# A nanobody against a polymorphic toxin type 30 domain

The surface covered by this nanobody had two parts: a set of strands mixing hydrophobic and polar side chains, and a proline-rich loop near the C terminus carrying a tryptophan and a histidine. It belonged to a polymorphic toxin type 30 domain-containing protein from Actinomycetes. All structures and binding outcomes here were computed, and none was measured.

Target sequence: MRALKPDPNGGAQKGIEYKRKDPETGNTVRLRVHDKDGTAPEGSNAANGDVYRISIGGRYQDEAGNLYHRQVHNPNSPNYNAAAANRTHIPWPSQHPLPY

Starting nanobody: QVQLVESGGGLVQAGDSLTLSCAASGRTSSLILMGWFRQHPGKEREFVASILIFGIRTYYADSVKGRFTISRDDVKNMVYLQMNSLKPEDTAVYYCAAAFGIYNVYAAESYNYWGQGTQVTVSS

The two are predicted to dock like this:
Amino acid sequence: MRALKPDPNGGAQKGIEYKRKDPETGNTVRLRVHDKDGTAPEGSNAANGDVYRISIGGRYQDEAGNLYHRQVHNPNSPNYNAAAANRTHIPWPSQHPLPY
Amino acid sequence: QVQLVESGGGLVQAGDSLTLSCAASGRTSSLILMGWFRQHPGKEREFVASILIFGIRTYYADSVKGRFTISRDDVKNMVYLQMNSLKPEDTAVYYCAAAFGIYNVYAAESYNYWGQGTQVTVSS
Repeated sequence: MRALKPDPNGGAQKGIEYKRKDPETGNTVRLRVHDKDGTAPEGSNAANGDVYRISIGGRYQDEAGNLYHRQVHNPNSPNYNAAAANRTHIPWPSQHPLPY
Repeated sequence: QVQLVESGGGLVQAGDSLTLSCAASGRTSSLILMGWFRQHPGKEREFVASILIFGIRTYYADSVKGRFTISRDDVKNMVYLQMNSLKPEDTAVYYCAAAFGIYNVYAAESYNYWGQGTQVTVSS
């Protein structure tokens, strides 16, 4: 477990990260949970509240279990997809306490 | 794409302990949420316990708090339910469940995958 540092540019101010390596595949499984990101695109999940993200081997997962390229959020990449980037920042349900 | 198989059910006496196991196979590394539901005869499935990936949070039905403990081994893709101080009211079919997302952890509709169930019978 690692506490995330506050973003001095107005992004997320609190959060945690967990990671482990899957010994069968060698992939890193990573979870990040953080508060709203003031630098995220207007109307996005990350701009609106607490979100979590999970990645497996660098690929990001949406709430249906679909995996997206590590560059899905990068507009300069051929793998860019703004809708998928948003779906992989999944709202933390407000009825359940944050894990930090 | 995910299979869940429960084991460890059986017939025990009131006050006994029992451990249920659930083995997950297939695309398991990213199962955010795993848990246990139970179904009493003639009733709908009810929530028992659930646990998030990395063990970062656990959730329990009030009727089992202090008696049941959920745990998971993310390397072996196992989830366990340690049931202590069993009562006849705990008699049910116990189902393992899993999801890729967190919505309402107490609601069965929030879970994408289900096992076939294992019978637990607690006699007085």

Residues are numbered sequentially along each chain, without an antibody numbering scheme.

## Mutant 1

Tyrosine went in place of the nanobody's Phe100, a CDR3 residue that lay against target Ala64 and Gly65. The modelled interaction got stronger, and this became the best design so far.

The ring kept those neighbours and also reached target Gln61, while binder Tyr103 gained a hydrogen bond to target Glu63. A hydroxyl probably suited this polar edge of the site at no cost to aromatic packing.

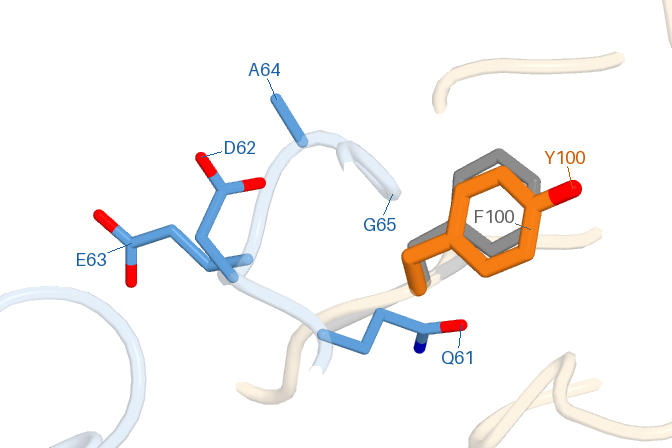
Tyrosine in place of Phe100 beside target Gln61 to Gly65, with the old side chain gray, the new one orange and target residues blue. Only one of the repeated predictions is pictured each time, with dashes for its possible hydrogen bonds; a bond that most other predictions lack is treated as absent in the text.

## Mutant 2

This mutant had tyrosine in place of Arg57 in CDR2 and arginine in place of Tyr103 in CDR3. Arg57 had hydrogen-bonded to the target's Leu98 backbone and touched Pro99; Tyr103 had bonded to target Glu63 and, through its backbone, Gln95 and His96. The modelled interaction was essentially unchanged, and neither mutation was kept.

Tyr57 settled against target Trp92, Pro97 and Pro99. Arg103 formed a salt bridge with Glu63 but lacked the old backbone bonds, so gains and losses may have cancelled.

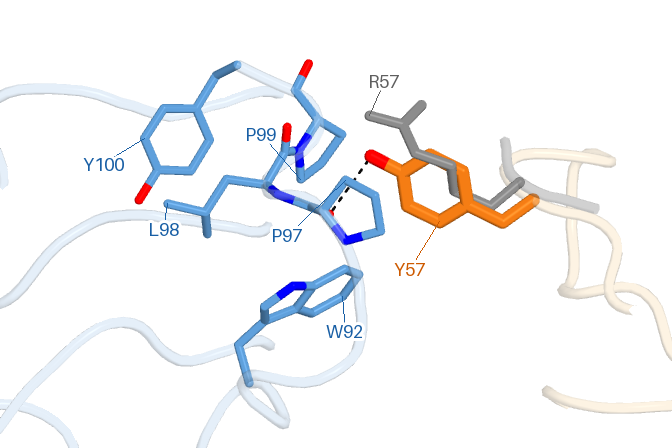
Tyrosine in place of Arg57, with target Trp92, Pro97, Leu98 and Pro99.

## Mutant 3

CDR1 received threonine in place of Arg27 and tryptophan in place of Ile32. The arginine had contacted target Gln61, Gly65 and Leu67, and the isoleucine had rested on target Tyr52 and Ile54. The modelled interaction became far weaker, and the pair was discarded.

The nanobody could not be placed reliably, leaving no new contacts to interpret. An indole may have been too bulky against the strands, although neither mutation was tested alone.

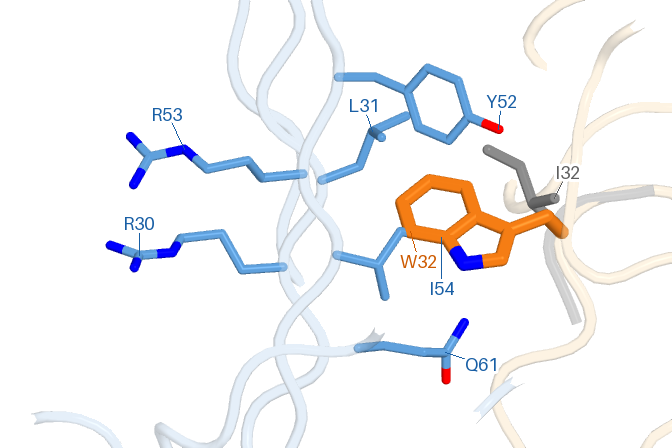
Tryptophan in place of Ile32, laid onto the earlier design's pose near target Tyr52, Ile54 and Gln61.

## Mutant 4

Glycine in place of Ser30 in CDR1 accompanied arginine in place of Tyr103. The serine had touched target Ile56 and bonded to Gln61 through both side chain and backbone; the tyrosine had engaged target Glu63, Gln95 and His96. Together they strengthened the modelled interaction, and both joined Tyr100 in the best design so far.

Gly30 kept the backbone bond, and binder Ser29 took over the contact with Ile56. Arg103 paired with the negatively charged Glu63, this time preserving its backbone bonds. The charge pairing plausibly helped, but it had brought no net gain in mutant 2, and neither mutation can take sole credit.

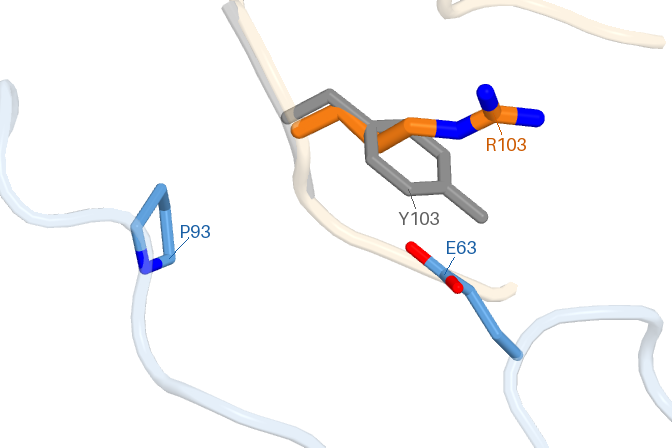
Arginine in place of Tyr103, with target Glu63 and Pro93.

## Mutant 5

Serine returned in place of Gly30, whose backbone had bonded to target Gln61, along with phenylalanine in place of Ile102, a CDR3 residue nestled among target Tyr52, Trp92 and Pro93. The modelled interaction weakened, so Gly30 and Ile102 stayed.

Phe102 additionally reached target His96, but binder Leu52 lost target Trp92, and binder Ser29 lost target Ile56. The larger ring may have displaced its neighbours, or the serine may have undone a benefit of glycine.

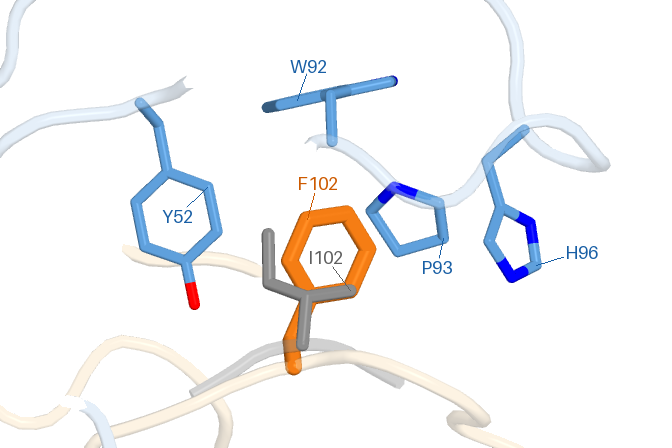
Phenylalanine in place of Ile102, among target Tyr52, Trp92, Pro93 and His96.

## Mutant 6

The only mutation was methionine in place of Ser29, which had hydrogen-bonded to target Asp22 and touched Ile56. It made little difference to the modelled interaction and was not retained.

Methionine lay against target Asp22, Val29 and Ile56, apparently trading a hydrogen bond for packing of similar worth.

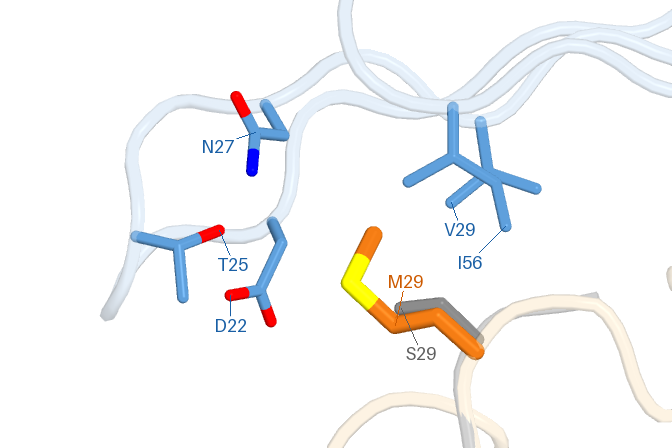
Methionine in place of Ser29, near target Asp22, Val29 and Ile56.

## Mutant 7

Asparagine in place of Tyr59 in CDR2 came with glutamine in place of Asn104 in CDR3. The tyrosine had leaned on target His96, whereas Asn104 only grazed Gln95 and His96. A weaker modelled interaction resulted, and both were dropped.

Asn59 scarcely reached the histidine, and Gln104 found no lasting partner. Since position 104 had offered little contact, losing the tyrosine ring seemed the likelier cause.

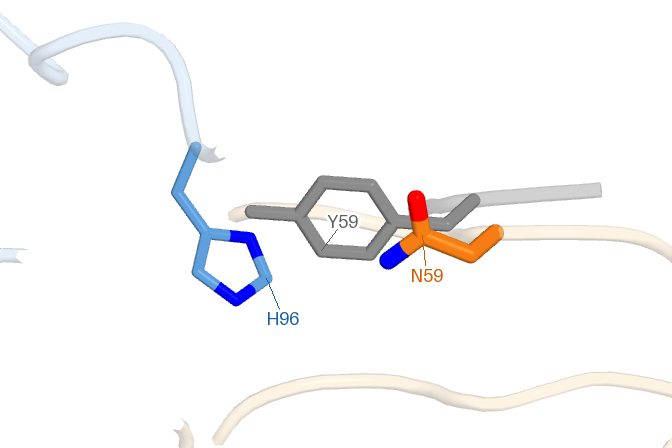
Asparagine in place of Tyr59, beside target His96.

## Mutant 8

Here leucine stood in place of Phe54 and threonine in place of Tyr100. Phe54, in CDR2, had covered target Tyr18, Lys19, Arg20, Val29 and Leu31, while Tyr100 had lain over target Gln61, Ala64 and Gly65. The modelled interaction got much weaker, and the mutant was set aside.

Leu54 reached only Tyr18 and Arg20. Thr100 made hydrogen bonds to the target backbone at Glu63 and Gly65 but lost Ala64. Those bonds probably could not repay the loss of broad aromatic surfaces at both positions.

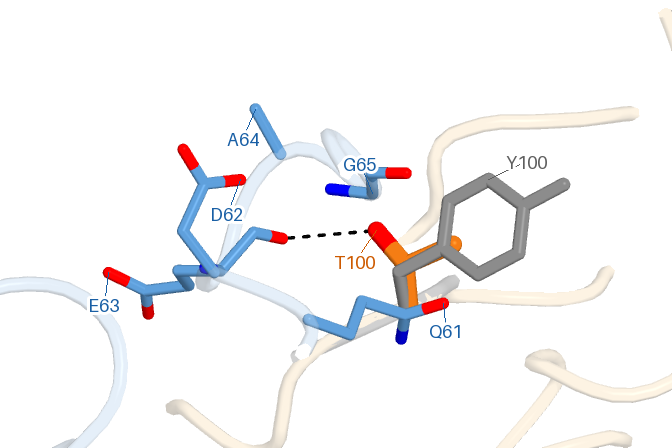
Threonine in place of Tyr100, alongside target Gln61 to Gly65.

## Mutant 9

CDR3 took histidine in place of Tyr100, again over target Gln61, Ala64 and Gly65, and threonine in place of Tyr106, which had touched target His96. This weakened the modelled interaction, and both tyrosines remained.

His100 still covered its patch, but Thr106 made no steady contact, and binder Arg103 lost its backbone bond to His96. A looser hold on that target histidine was a plausible cause, though His100 may have contributed.

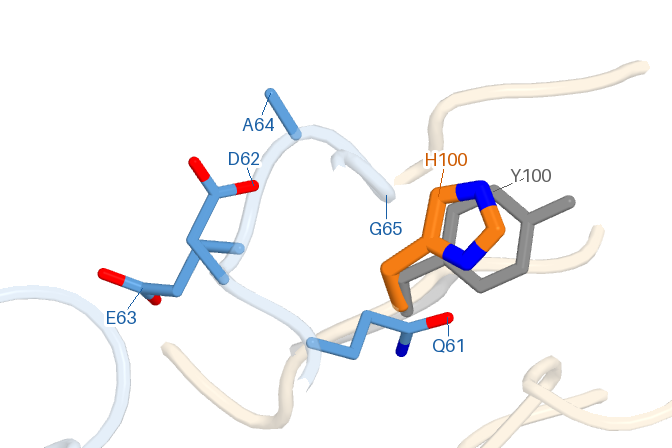
Histidine in place of Tyr100, alongside target Gln61 to Gly65.

## Mutant 10

Asparagine in place of Gly101 was paired with phenylalanine in place of Tyr106. The glycine had only brushed target Tyr52 and Glu63; the tyrosine had met target His96. The modelled interaction held about level, leaving the best design so far unchanged.

Asn101 bonded to the Glu63 backbone without evident benefit. Phe106 preserved the His96 contact, suggesting that the ring mattered more there than the hydroxyl.

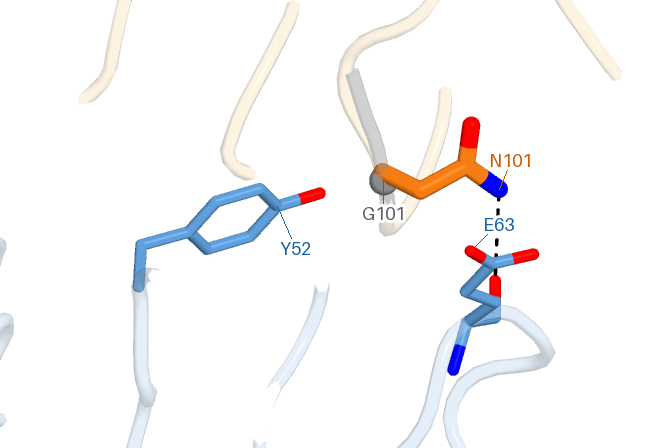
Asparagine in place of Gly101, with target Tyr52 and Glu63.

## Mutant 11

Threonine alone went in place of Tyr59, the CDR2 neighbour of target His96. The modelled interaction came out weaker, and tyrosine was retained.

Thr59 hardly touched the histidine, and binder Arg103 lost its backbone bond to it, although binder Arg57 gained contacts with target Pro97. This isolated position 59, where a short, branched side chain presumably could not span the gap that the ring had filled.

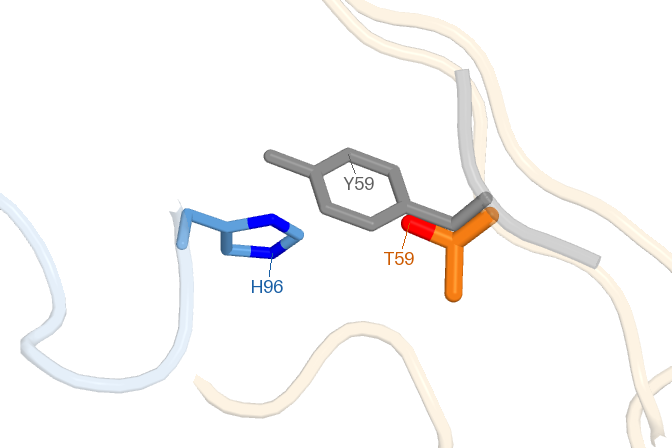
Threonine in place of Tyr59, beside target His96.

## Mutant 12

The mutations were glutamine in place of Phe54, on the target strands around Tyr18 and Leu31, and leucine in place of Val105, a CDR3 residue against target His96. With these, the modelled interaction lost strength, and neither was carried forward.

Leu105 kept valine's packing and backbone bond, whereas Gln54 touched only target Arg20. The contacts pointed to position 54, where a polar amide would be a poor cover for a largely hydrophobic patch.

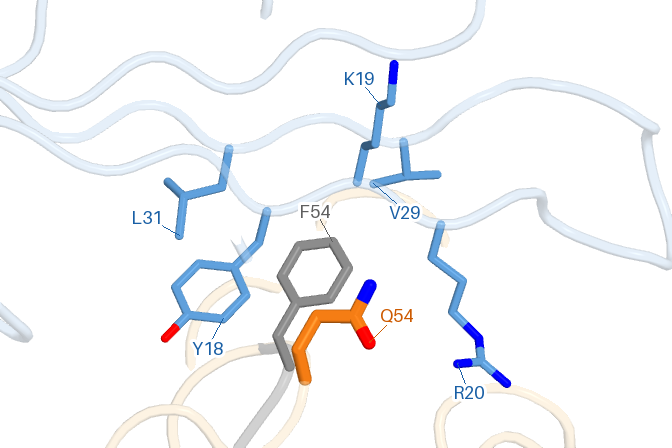
Glutamine in place of Phe54, with target Tyr18, Lys19, Arg20, Val29 and Leu31.

## Mutant 13

Serine was put in place of Arg27, which had bonded to target Gln61 and the Gly65 backbone and rested on Leu67. No appreciable change in the modelled interaction followed, and arginine stayed.

Ser27 had no persistent contact with the target, so the arginine's bonds appeared dispensable, perhaps because water could replace them. That made Trp32 the likelier culprit in mutant 3.

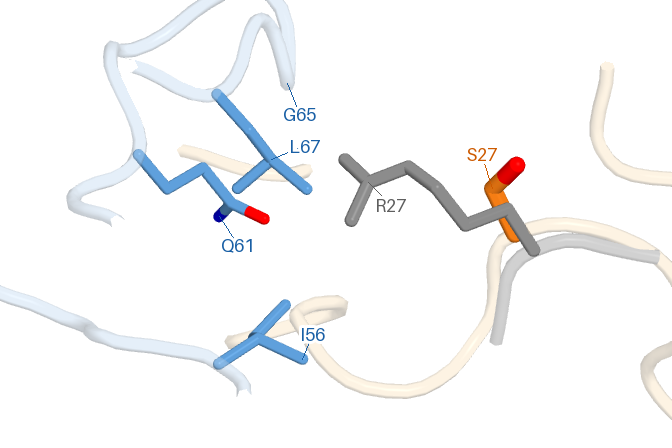
Serine in place of Arg27, near target Gln61, Gly65 and Leu67.

## Mutant 14

Lysine in place of Tyr59 and serine in place of Tyr106 changed both binder rings that had flanked target His96. The modelled interaction grew weaker, and the pair was rejected.

Neither new side chain held a steady contact, and binder Arg103 and Val105 lost their backbone bonds to His96. The rings may have helped align the histidine with the CDR3 backbone.

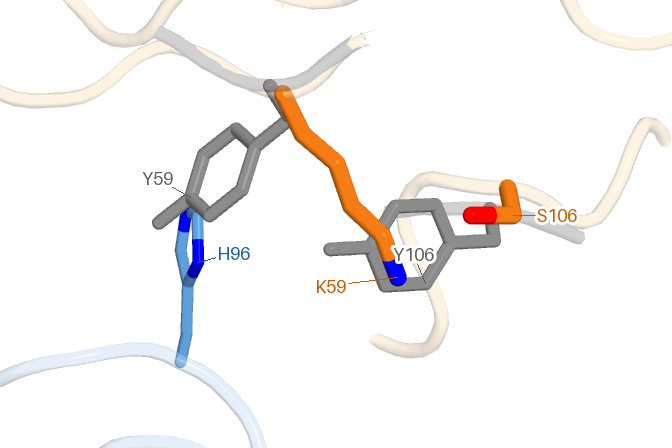
Lysine in place of Tyr59 and serine in place of Tyr106, around target His96.

## Mutant 15

Alanine went in place of Ser29, the CDR1 partner of target Asp22 and Ile56. The modelled interaction was about as strong as before, and serine was kept.

Ala29 still touched Ile56 but could not bond to Asp22. As with methionine, that hydrogen bond seemed easy to spare.

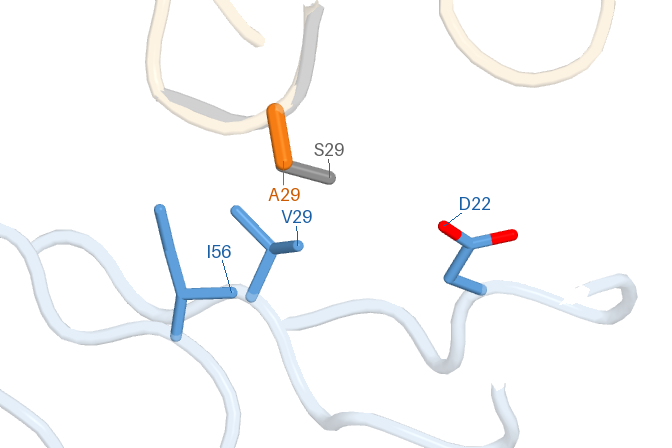
Alanine in place of Ser29, near target Asp22, Val29 and Ile56.

## Mutant 16

The binder positions that packed against target His96 received histidine in place of Tyr59 and glutamine in place of Tyr106. The outcome was a weaker modelled interaction, and neither was adopted.

His59 both touched and hydrogen-bonded to His96, but Gln106 found no stable partner, and the backbone bonds from binder Arg103 and Val105 to His96 vanished again. The new bond apparently could not substitute for the pair of larger rings.

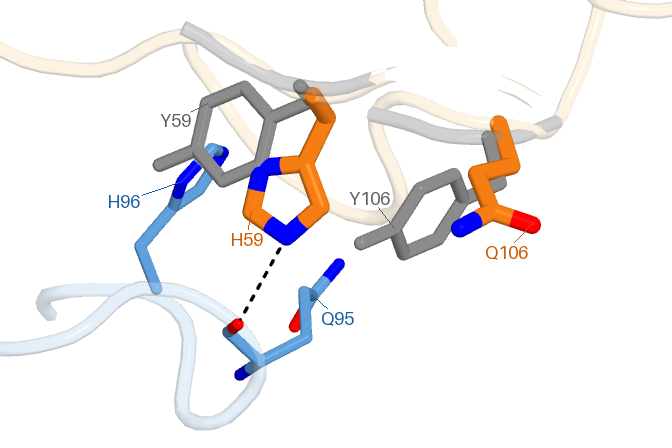
Histidine in place of Tyr59 and glutamine in place of Tyr106, with target Gln95 and His96.

## The resulting design and what the target wants

The best design overall was mutant 4, with glycine in place of Ser30, tyrosine in place of Phe100 and arginine in place of Tyr103. Its modelled interaction was far stronger than the starting nanobody's, and its interface was predicted with confidence.

Final sequence: QVQLVESGGGLVQAGDSLTLSCAASGRTSGLILMGWFRQHPGKEREFVASILIFGIRTYYADSVKGRFTISRDDVKNMVYLQMNSLKPEDTAVYYCAAAYGIRNVYAAESYNYWGQGTQVTVSS

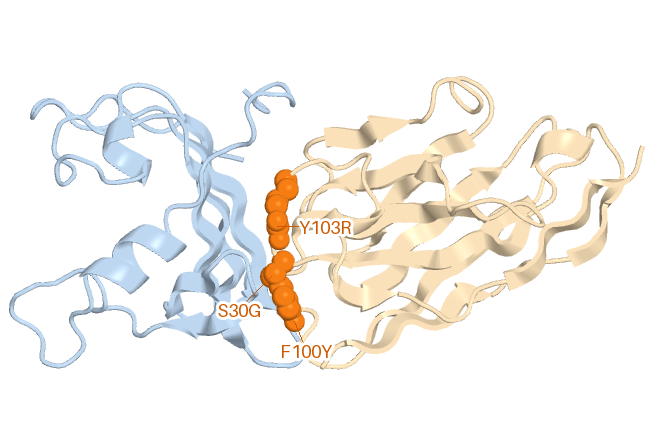
The whole final complex, with the target pale blue, the binder pale orange and side chains that differ from the start as orange spheres.

The predictions favored aromatic cover across the site: binder Phe54 on the target strands around Tyr18, binder Tyr100 over target Gln61, Ala64 and Gly65, and binder Tyr59 with tyrosine or phenylalanine at 106 around target His96. They also favored binder Arg103 facing target Glu63, in combination with Gly30, and keeping isoleucine at binder positions 32 and 102 beside target Tyr52.

Binder positions 27 and 29 tolerated the loss of their hydrogen bonds. The predictions argued against smaller, nonaromatic side chains at 54, 59, 100 and 106, and against bulky rings at 32 and 102, although among these losses only the one at position 59 was shown by a single mutation.